# Side-chain swaps in a minibinder against SdpR

The target is the bacterial transcriptional repressor SdpR: MVEDSERLDTIFHALSDPTRRAMLNGLARGPCNVGDLAAPFDMSLAAASKHIKVLEKAGLVKRSVQGRTHVCSLDALPMHAGVEWMRHYEKFWNQQLDVLEALLVAEDRGEAKKQTETNTDAKKKGSKS

The starting design is an 85-residue minibinder: SLEEFLEDYEDAEETIEELIENDNLSKKKKEFLKKLLKKLRKVVKKVLKIAEKSPEIGEKIISKHGPPMILFYILQAFAYVVSNN

Predicted structure:
């Protein structure tokens, strides 16, 4: 429970930054080294490495050291595991949104129907009595 | 806040749309991403409808569930892109 919440928070933090999302888009085209991944951005290699460390901590990116070269790639298994953790959360909020929407619609119909019935009942009761 | 929620939503749309424009993706992956984007839009529209009818309830939903709701769609997009299936 608490560990799952911290993993979700780590993933959310990693994905909340547009630069990191653009880095993930770059890696969707294939593995590349840190220098190549950083090249489209106006930042130092140190700043890029910091972003990549955030992505690694979240389990979204893996790094392979081949000599002096660090090759980054998308990490499919932890990424799919993250999706599976969040599926229960997705089902929960969709069910809650559906219930709330239905209740708000029913309240409007109930209030409108109640007003109509009350006005009609008052007129009909006056006629009958 | 509602403004932050809408900014997060617009960023998520852009991210998924950029993946759809990736020429290396199969037609099947692009179709999945288009369906995912439609689902995101439906969920956001539902949240905005609730917020319009009850600003108090809407702000509570957005504050608690807004960010994870949007980011989950981004995560699904990337997870499917890297999928071999």
């Amino acid at each position: 429970m608490v560990e799952d919440s911290e993993r979700l928070d780590t993933i959310f933090h990693a994905l909340s930054d547009p630069t990191r999302r653009a880095m993930l888009n770059g890696l969707a085209r294939g593995p590349c080294n840190v220098g190549d991944l950083a090249a489209p951005f106006d930042m130092s290699l140190a700043a890029a490495s910091k972003h990549i460390k955030v992505l690694e901590k979240a389990g979204l990116v893996k790094r392979s050291v081949q000599g002096r070269t660090h090759v980054c790639s998308l990490d499919a298994l932890p990424m799919h595991a993250g999706v599976e953790w969040m599926r229960h959360y997705e089902k929960f909020w969709n069910q809650q949104l559906d219930v709330l929407e239905a209740l708000l619609v029913a309240e409007d119909r109930g209030e409108a129907k109640k007003q109509t019935e009350t006005n009609t009942d008052a007129k009909k009761k006056g006629s009958k009595s | 806040s509602l403004e932050e929620f809408l900014e997060d939503y617009e960023d998520a749309e852009e991210t998924i749309e950029e993946l759809i424009e990736n020429d290396n993706l199969s037609k099947k992956k692009k179709e999945f991403l288009k369906k995912l984007l439609k689902k995101l839009r439906k969920v956001v529209k539902k949240v905005l409808k609730i917020a319009e009818k009850s600003p108090e309830i809407g702000e509570k939903i957005i504050s608690k569930h807004g960010p994870p709701m949007i980011l989950f769609y981004i995560l699904q997009a990337f997870a499917y892109v890297v999928s071999n299936n």

Binder helix 3 lies along a largely nonpolar surface that includes target F12, L15, M79, V83 and W93. Helix 1 meets target R21 and N25, while helix 2 follows the leucines and acidic residues between target L97 and D108. All structures and binding outcomes here are computed, not measured. Each design is compared with its parent, the best design up to that point.

## K46Y and A79I

Swapping K to Y at position 46 and A to I at position 79 likely disfavors complex formation. Binder Y46 trades a salt bridge with target D98 for a hydrogen bond to E101. The bulkier I79 reaches target V83 but loses the backbone hydrogen bond to H80. Either loss could outweigh the added packing.

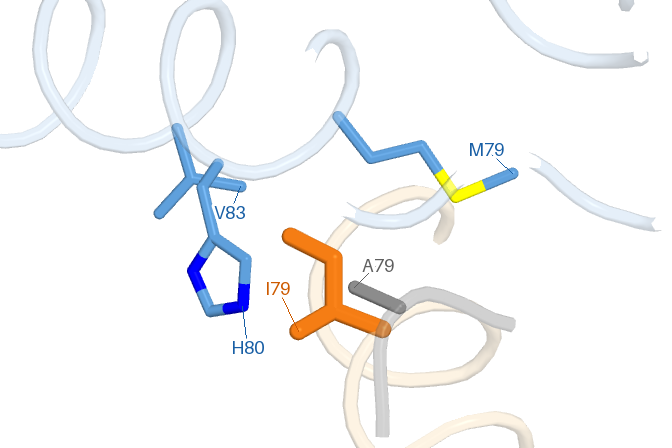
The swap to I79 beside target M79, H80 and V83, with the old side chain gray, the new one orange and target residues blue. Each close-up shows one of several predicted models, with close polar atoms joined by dashes; the description keeps to bonds found in a majority of the models.

## I74V and L75D

With I to V at position 74 and L to D at position 75, the binder is predicted to grip far worse. No reliable pose emerges. In the parent, I74 touches target R21, and L75 sits among target I11, L15, G82 and V83, where burying a carboxylate would probably be costly.

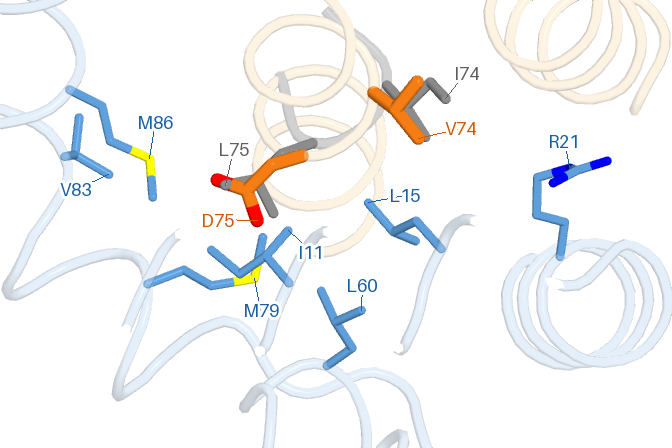
The swaps to D75 and V74, with target I11, L15, R21 and V83.

## F72E and L75Q

For F to E at position 72 and L to Q at position 75, the computed verdict is a large loss. The binder cannot be placed with confidence. The parent's F72 spans target V83, M86, R87, E90 and W93, so making both it and L75 polar plausibly disrupts a continuous hydrophobic patch.

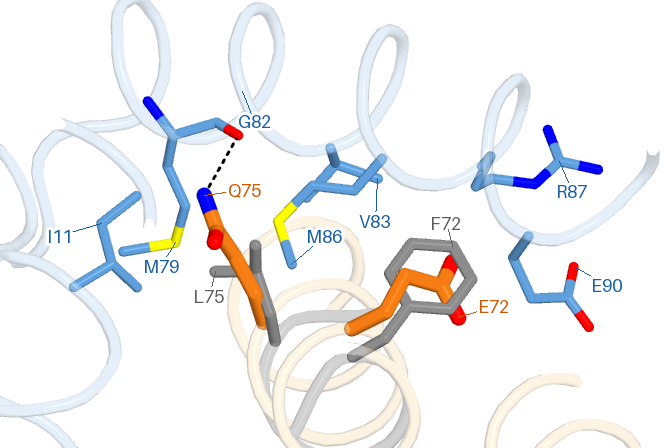
The swaps to Q75 and E72, with target I11, V83, M86 and E90.

## I57V and L75F

Predicted affinity stays about the same with I to V at position 57 and L to F at position 75. The shorter V57 loses target L100, while F75 keeps target I11 and L15 and adds L60, M79 and M86. The pocket appears to accept a ring, although the two swaps may offset each other. Neither is kept.

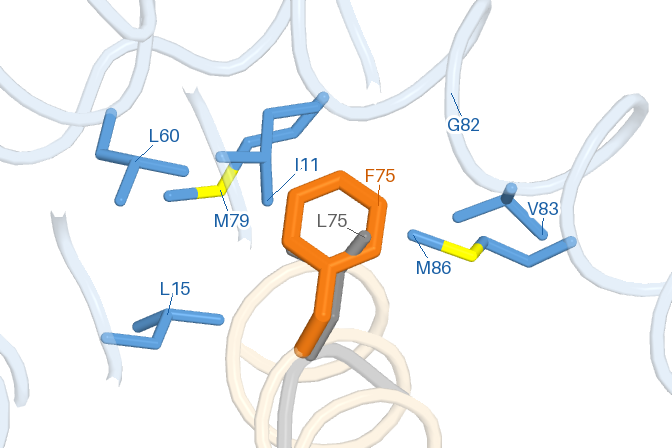
The swap to F75 among target I11, L15, L60, M79 and M86.

## N22Q and L75N

The bottom line on N to Q at position 22 and L to N at position 75 is poorer predicted binding. Binder Q22 gains hydrogen bonds to the backbone of target N25 and R29, but N75 loses target I11, G82 and V83. A small amide probably fills this nonpolar pocket poorly.

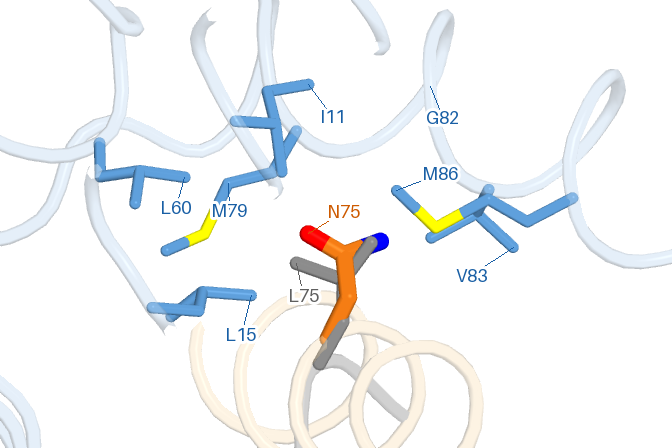
The swap to N75, with target I11, L15, V83 and M86.

## K46E and K53S

Swapping K to E at position 46 and K to S at position 53 is expected to disfavor complex formation. The salt bridges to target D98 and D108 disappear. Binder E46 brings a negative charge near target E101, and S53 only grazes target L104. This acidic stretch seems to prefer long, positive partners.

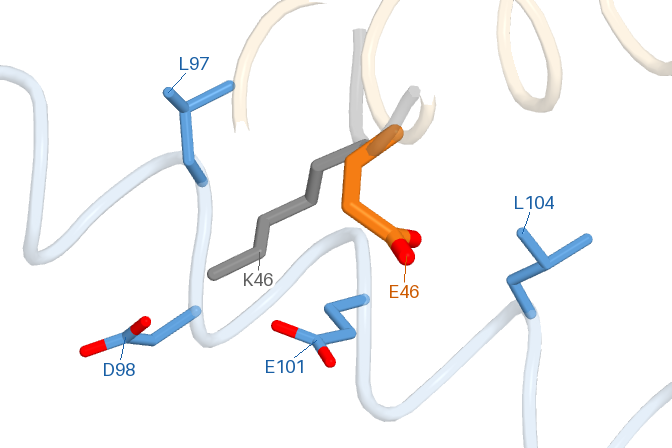
The swap to E46, with target L97, D98, E101 and L104.

## E18T and F78S

With E to T at position 18 and F to S at position 78, the modelled grip is far worse. The resulting pose is uncertain. In the parent, E18 hydrogen-bonds to target N25, and F78 lies against target L24, N25 and M79, a surface that serine is probably too small and polar to cover.

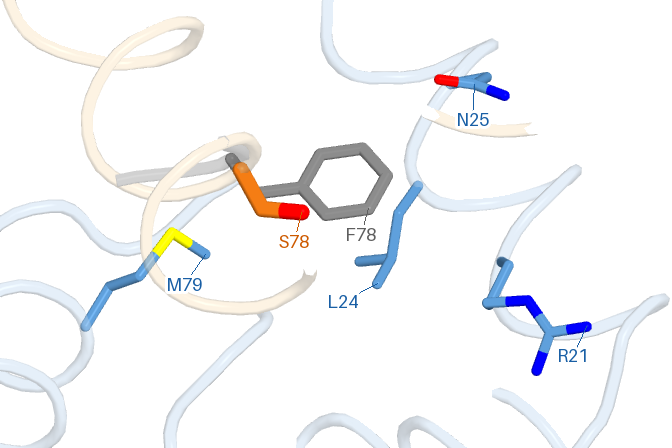
The swap to S78, laid onto the parent's pose, with target L24, N25 and M79.

## I74V and F78D

The computed verdict on I to V at position 74 and F to D at position 78 is a large loss. There is no dependable pose to inspect. Aspartate would replace a ring with a charge beside target L24 and M79, a plausible cause, though shortening binder I74 may contribute.

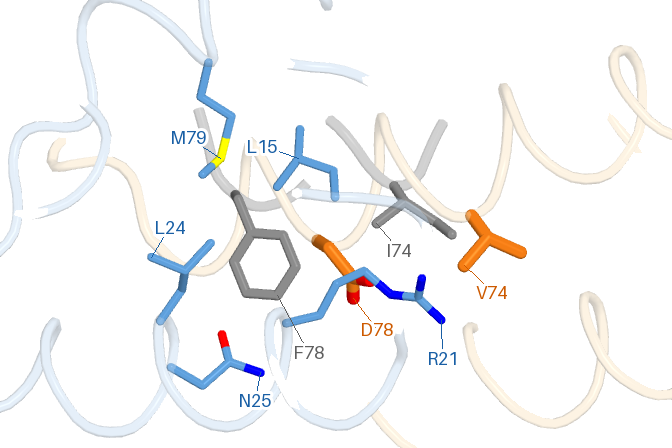
The swaps to D78 and V74, with target L15, R21, L24 and M79.

## K53R and L75I

Predicted affinity goes down with K to R at position 53 and L to I at position 75. Binder R53 preserves the contacts with target L104 and D108. I75 keeps target I11 and reaches M86 but loses L15, G82 and V83. Isoleucine branches closer to the backbone than leucine, so shape may matter here alongside hydrophobicity.

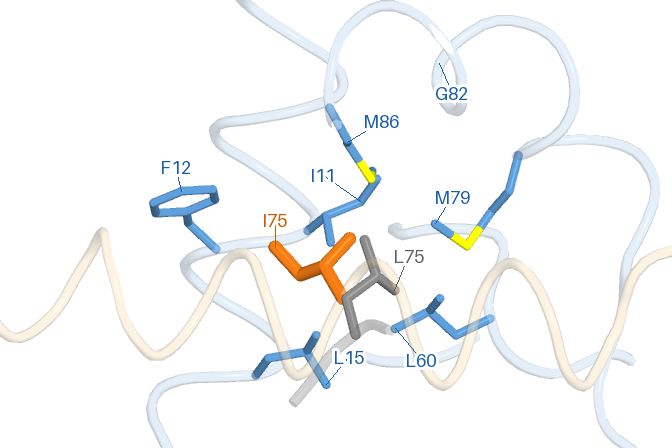
The swap to I75, with target I11, L15, G82 and M86.

## T15D and F72Y

The bottom line on T to D at position 15 and F to Y at position 72 is improved predicted binding. Where T15 only brushes the target, D15 forms a salt bridge with target R21 and a backbone hydrogen bond to N25. Y72 retains most of the ring's packing and adds a hydrogen bond to target E90. Either swap could account for the gain, and both enter the new parent.

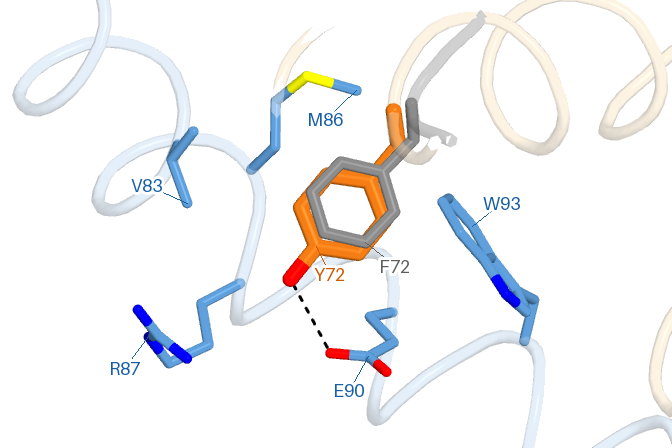
The swap to Y72, with target V83, M86, E90 and W93.

## I61L and F78V

Swapping I to L at position 61 and F to V at position 78 is predicted to strongly disfavor complex formation. Binder L61 keeps target L97 but loses L100. V78 touches target L74 and M79 but no longer reaches L24 or N25, suggesting that this position needs size as well as nonpolar character.

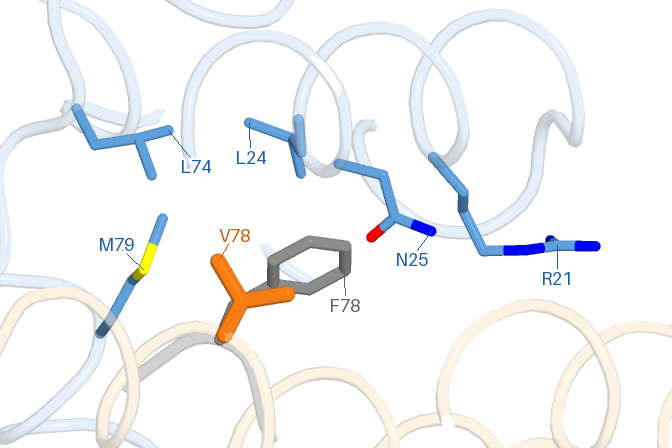
The swap to V78, with target L24, N25, L74 and M79.

## K49R and V82A

With K to R at position 49 and V to A at position 82, the binder is predicted to grip better. R49 keeps the lysine's salt bridge to target E101, and A82 touches target L74 and A76 as valine does. The contacts do not explain the gain. This design becomes the parent.

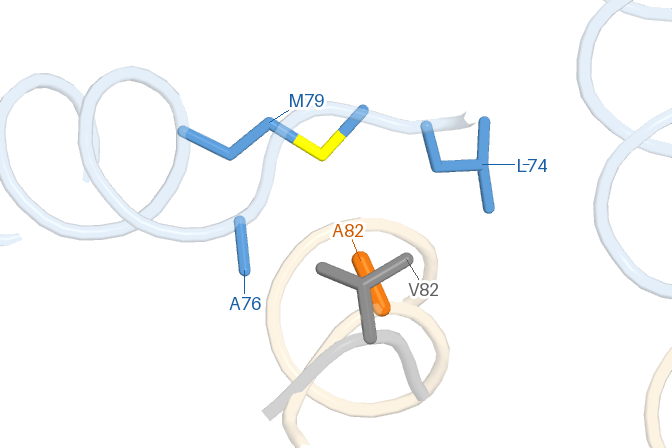
The swap to A82, with target L74, A76 and M79.

## E18D and L71F

For E to D at position 18 and L to F at position 71, the computed verdict is a loss. The shorter D18 scarcely reaches target N25. F71 keeps target F12 and L15 and adds S16. Weaker contact at position 18 or crowding by the ring could be responsible.

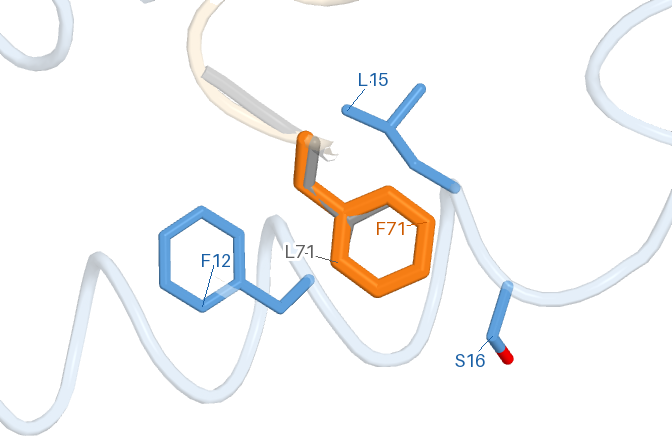
The swap to F71, with target F12, L15 and S16.

## D8E and D11S

Predicted affinity is about unchanged with D to E at position 8 and D to S at position 11. Position 8 makes no lasting contact in either form. S11 replaces the salt bridge to target R21 with a hydrogen bond, which may suffice while binder D15 pairs with that arginine. The parent stands.

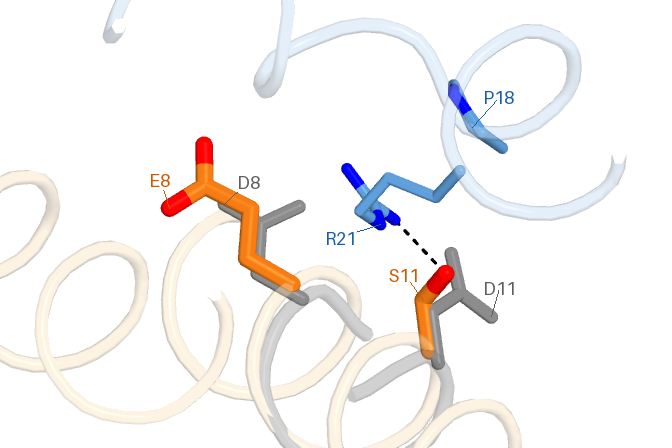
The swaps to S11 and E8, with target P18 and R21.

## H65A and P68M

The bottom line on H to A at position 65 and P to M at position 68 is little change in predicted binding. A65 nearly loses target W93, while M68 leaves target F12 for L8 and W93, perhaps compensating. Binder Y72 also loses its hydrogen bond to target E90. Neither swap is kept.

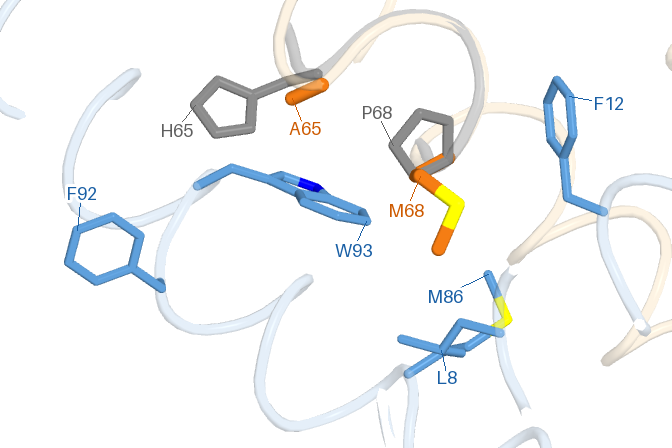
The swaps to M68 and A65, with target L8, F12 and W93.

## K53A and A79G

Swapping K to A at position 53 and A to G at position 79 is expected to strongly disfavor complex formation. The binder's placement is unresolved. Alanine cannot reproduce the salt bridge to target D108. Glycine removes the methyl group facing target M79 and H80 and may also loosen binder helix 3.

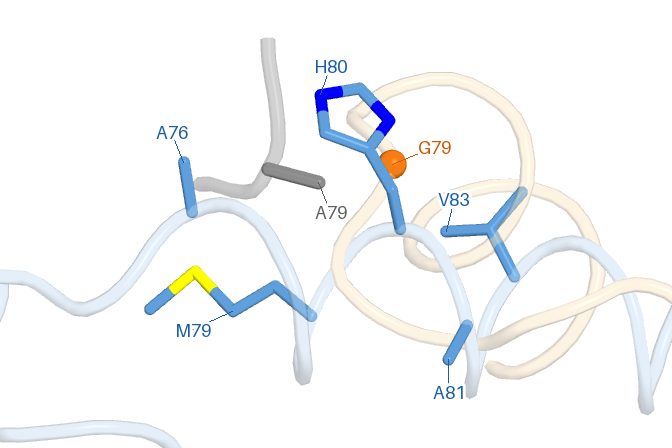
The swap to G79, laid onto the parent's pose, with target M79, H80 and V83.

## N24V and H65A

With N to V at position 24 and H to A at position 65, the modelled grip is about the same. V24 rests against target R29 instead of hydrogen-bonding to its backbone, and A65 loses target W93. Both original interactions appear dispensable, and the parent is retained.

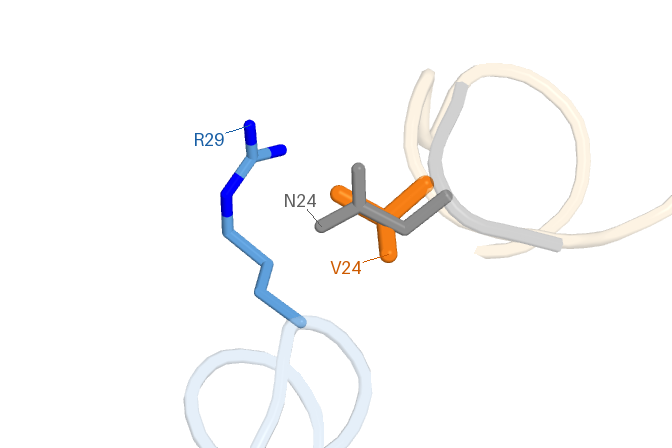
The swap to V24 beside target R29.

## N22E and I61M

The computed verdict on N to E at position 22 and I to M at position 61 is a loss. E22 gains a salt bridge with target R29 but gives up a hydrogen bond to the backbone of A28. M61 keeps target L97 and exchanges L100 for Q96. Binder D15 and E18 also see their contacts with target N25 altered, so the new charge pair may not repay the disturbance.

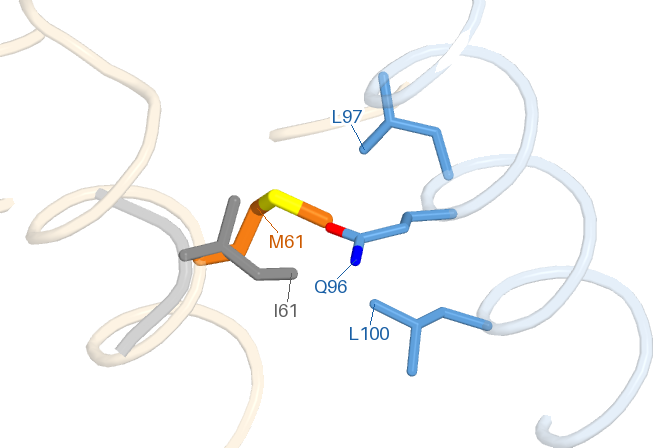
The swap to M61, with target Q96, L97 and L100.

## D15T and A82I

Predicted affinity falls sharply with D to T at position 15 and A to I at position 82. T15 forfeits the salt bridge to target R21 and the backbone hydrogen bond to N25. I82 adds target M79, but neighboring binder V81 loses target A28, possibly because the extra bulk displaces the helix end.

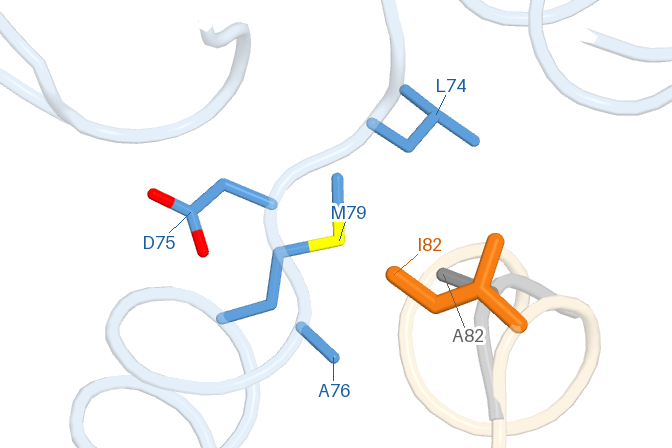
The swap to I82, with target L74, A76 and M79.

## The resulting design

The best design carries T to D at position 15, K to R at position 49, F to Y at position 72 and V to A at position 82. It is predicted to bind far better than the start, and its interface is modelled with confidence.

Its sequence is: SLEEFLEDYEDAEEDIEELIENDNLSKKKKEFLKKLLKKLRKVVKKVLRIAEKSPEIGEKIISKHGPPMILYYILQAFAYVASNN

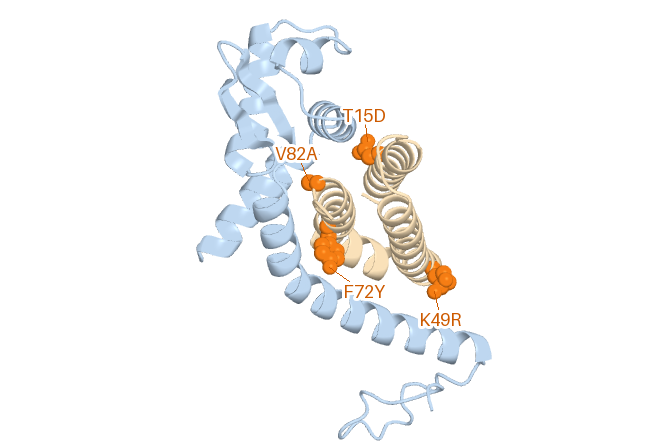
The whole final complex, with the target pale blue, the binder pale orange and side chains that differ from the start as orange spheres.

## What SdpR wants from a binder

Because the swaps come in pairs, preferences at single positions remain inferences. The predictions favor a hydrophobic face on binder helix 3, with an aromatic ring at 72, leucine or possibly phenylalanine at 75, and phenylalanine at 78. Isoleucine at 61 maintains contact with target L100, and alanine appears to suit binder positions 79 and 82.

Around that core, the predictions favor complementary charges: aspartate at 15 facing target R21, and basic residues at 46, 49 and 53 facing target D98, E101 and D108. Binder positions 8, 11, 24, 65 and 68 tolerate the swaps tried. Features to avoid, each seen in designs with poorer predicted binding, are polar residues or isoleucine at 75, glutamate at 72, small or charged residues at 78, glycine at 79, isoleucine at 79 or 82, and loss of positive charge along helix 2.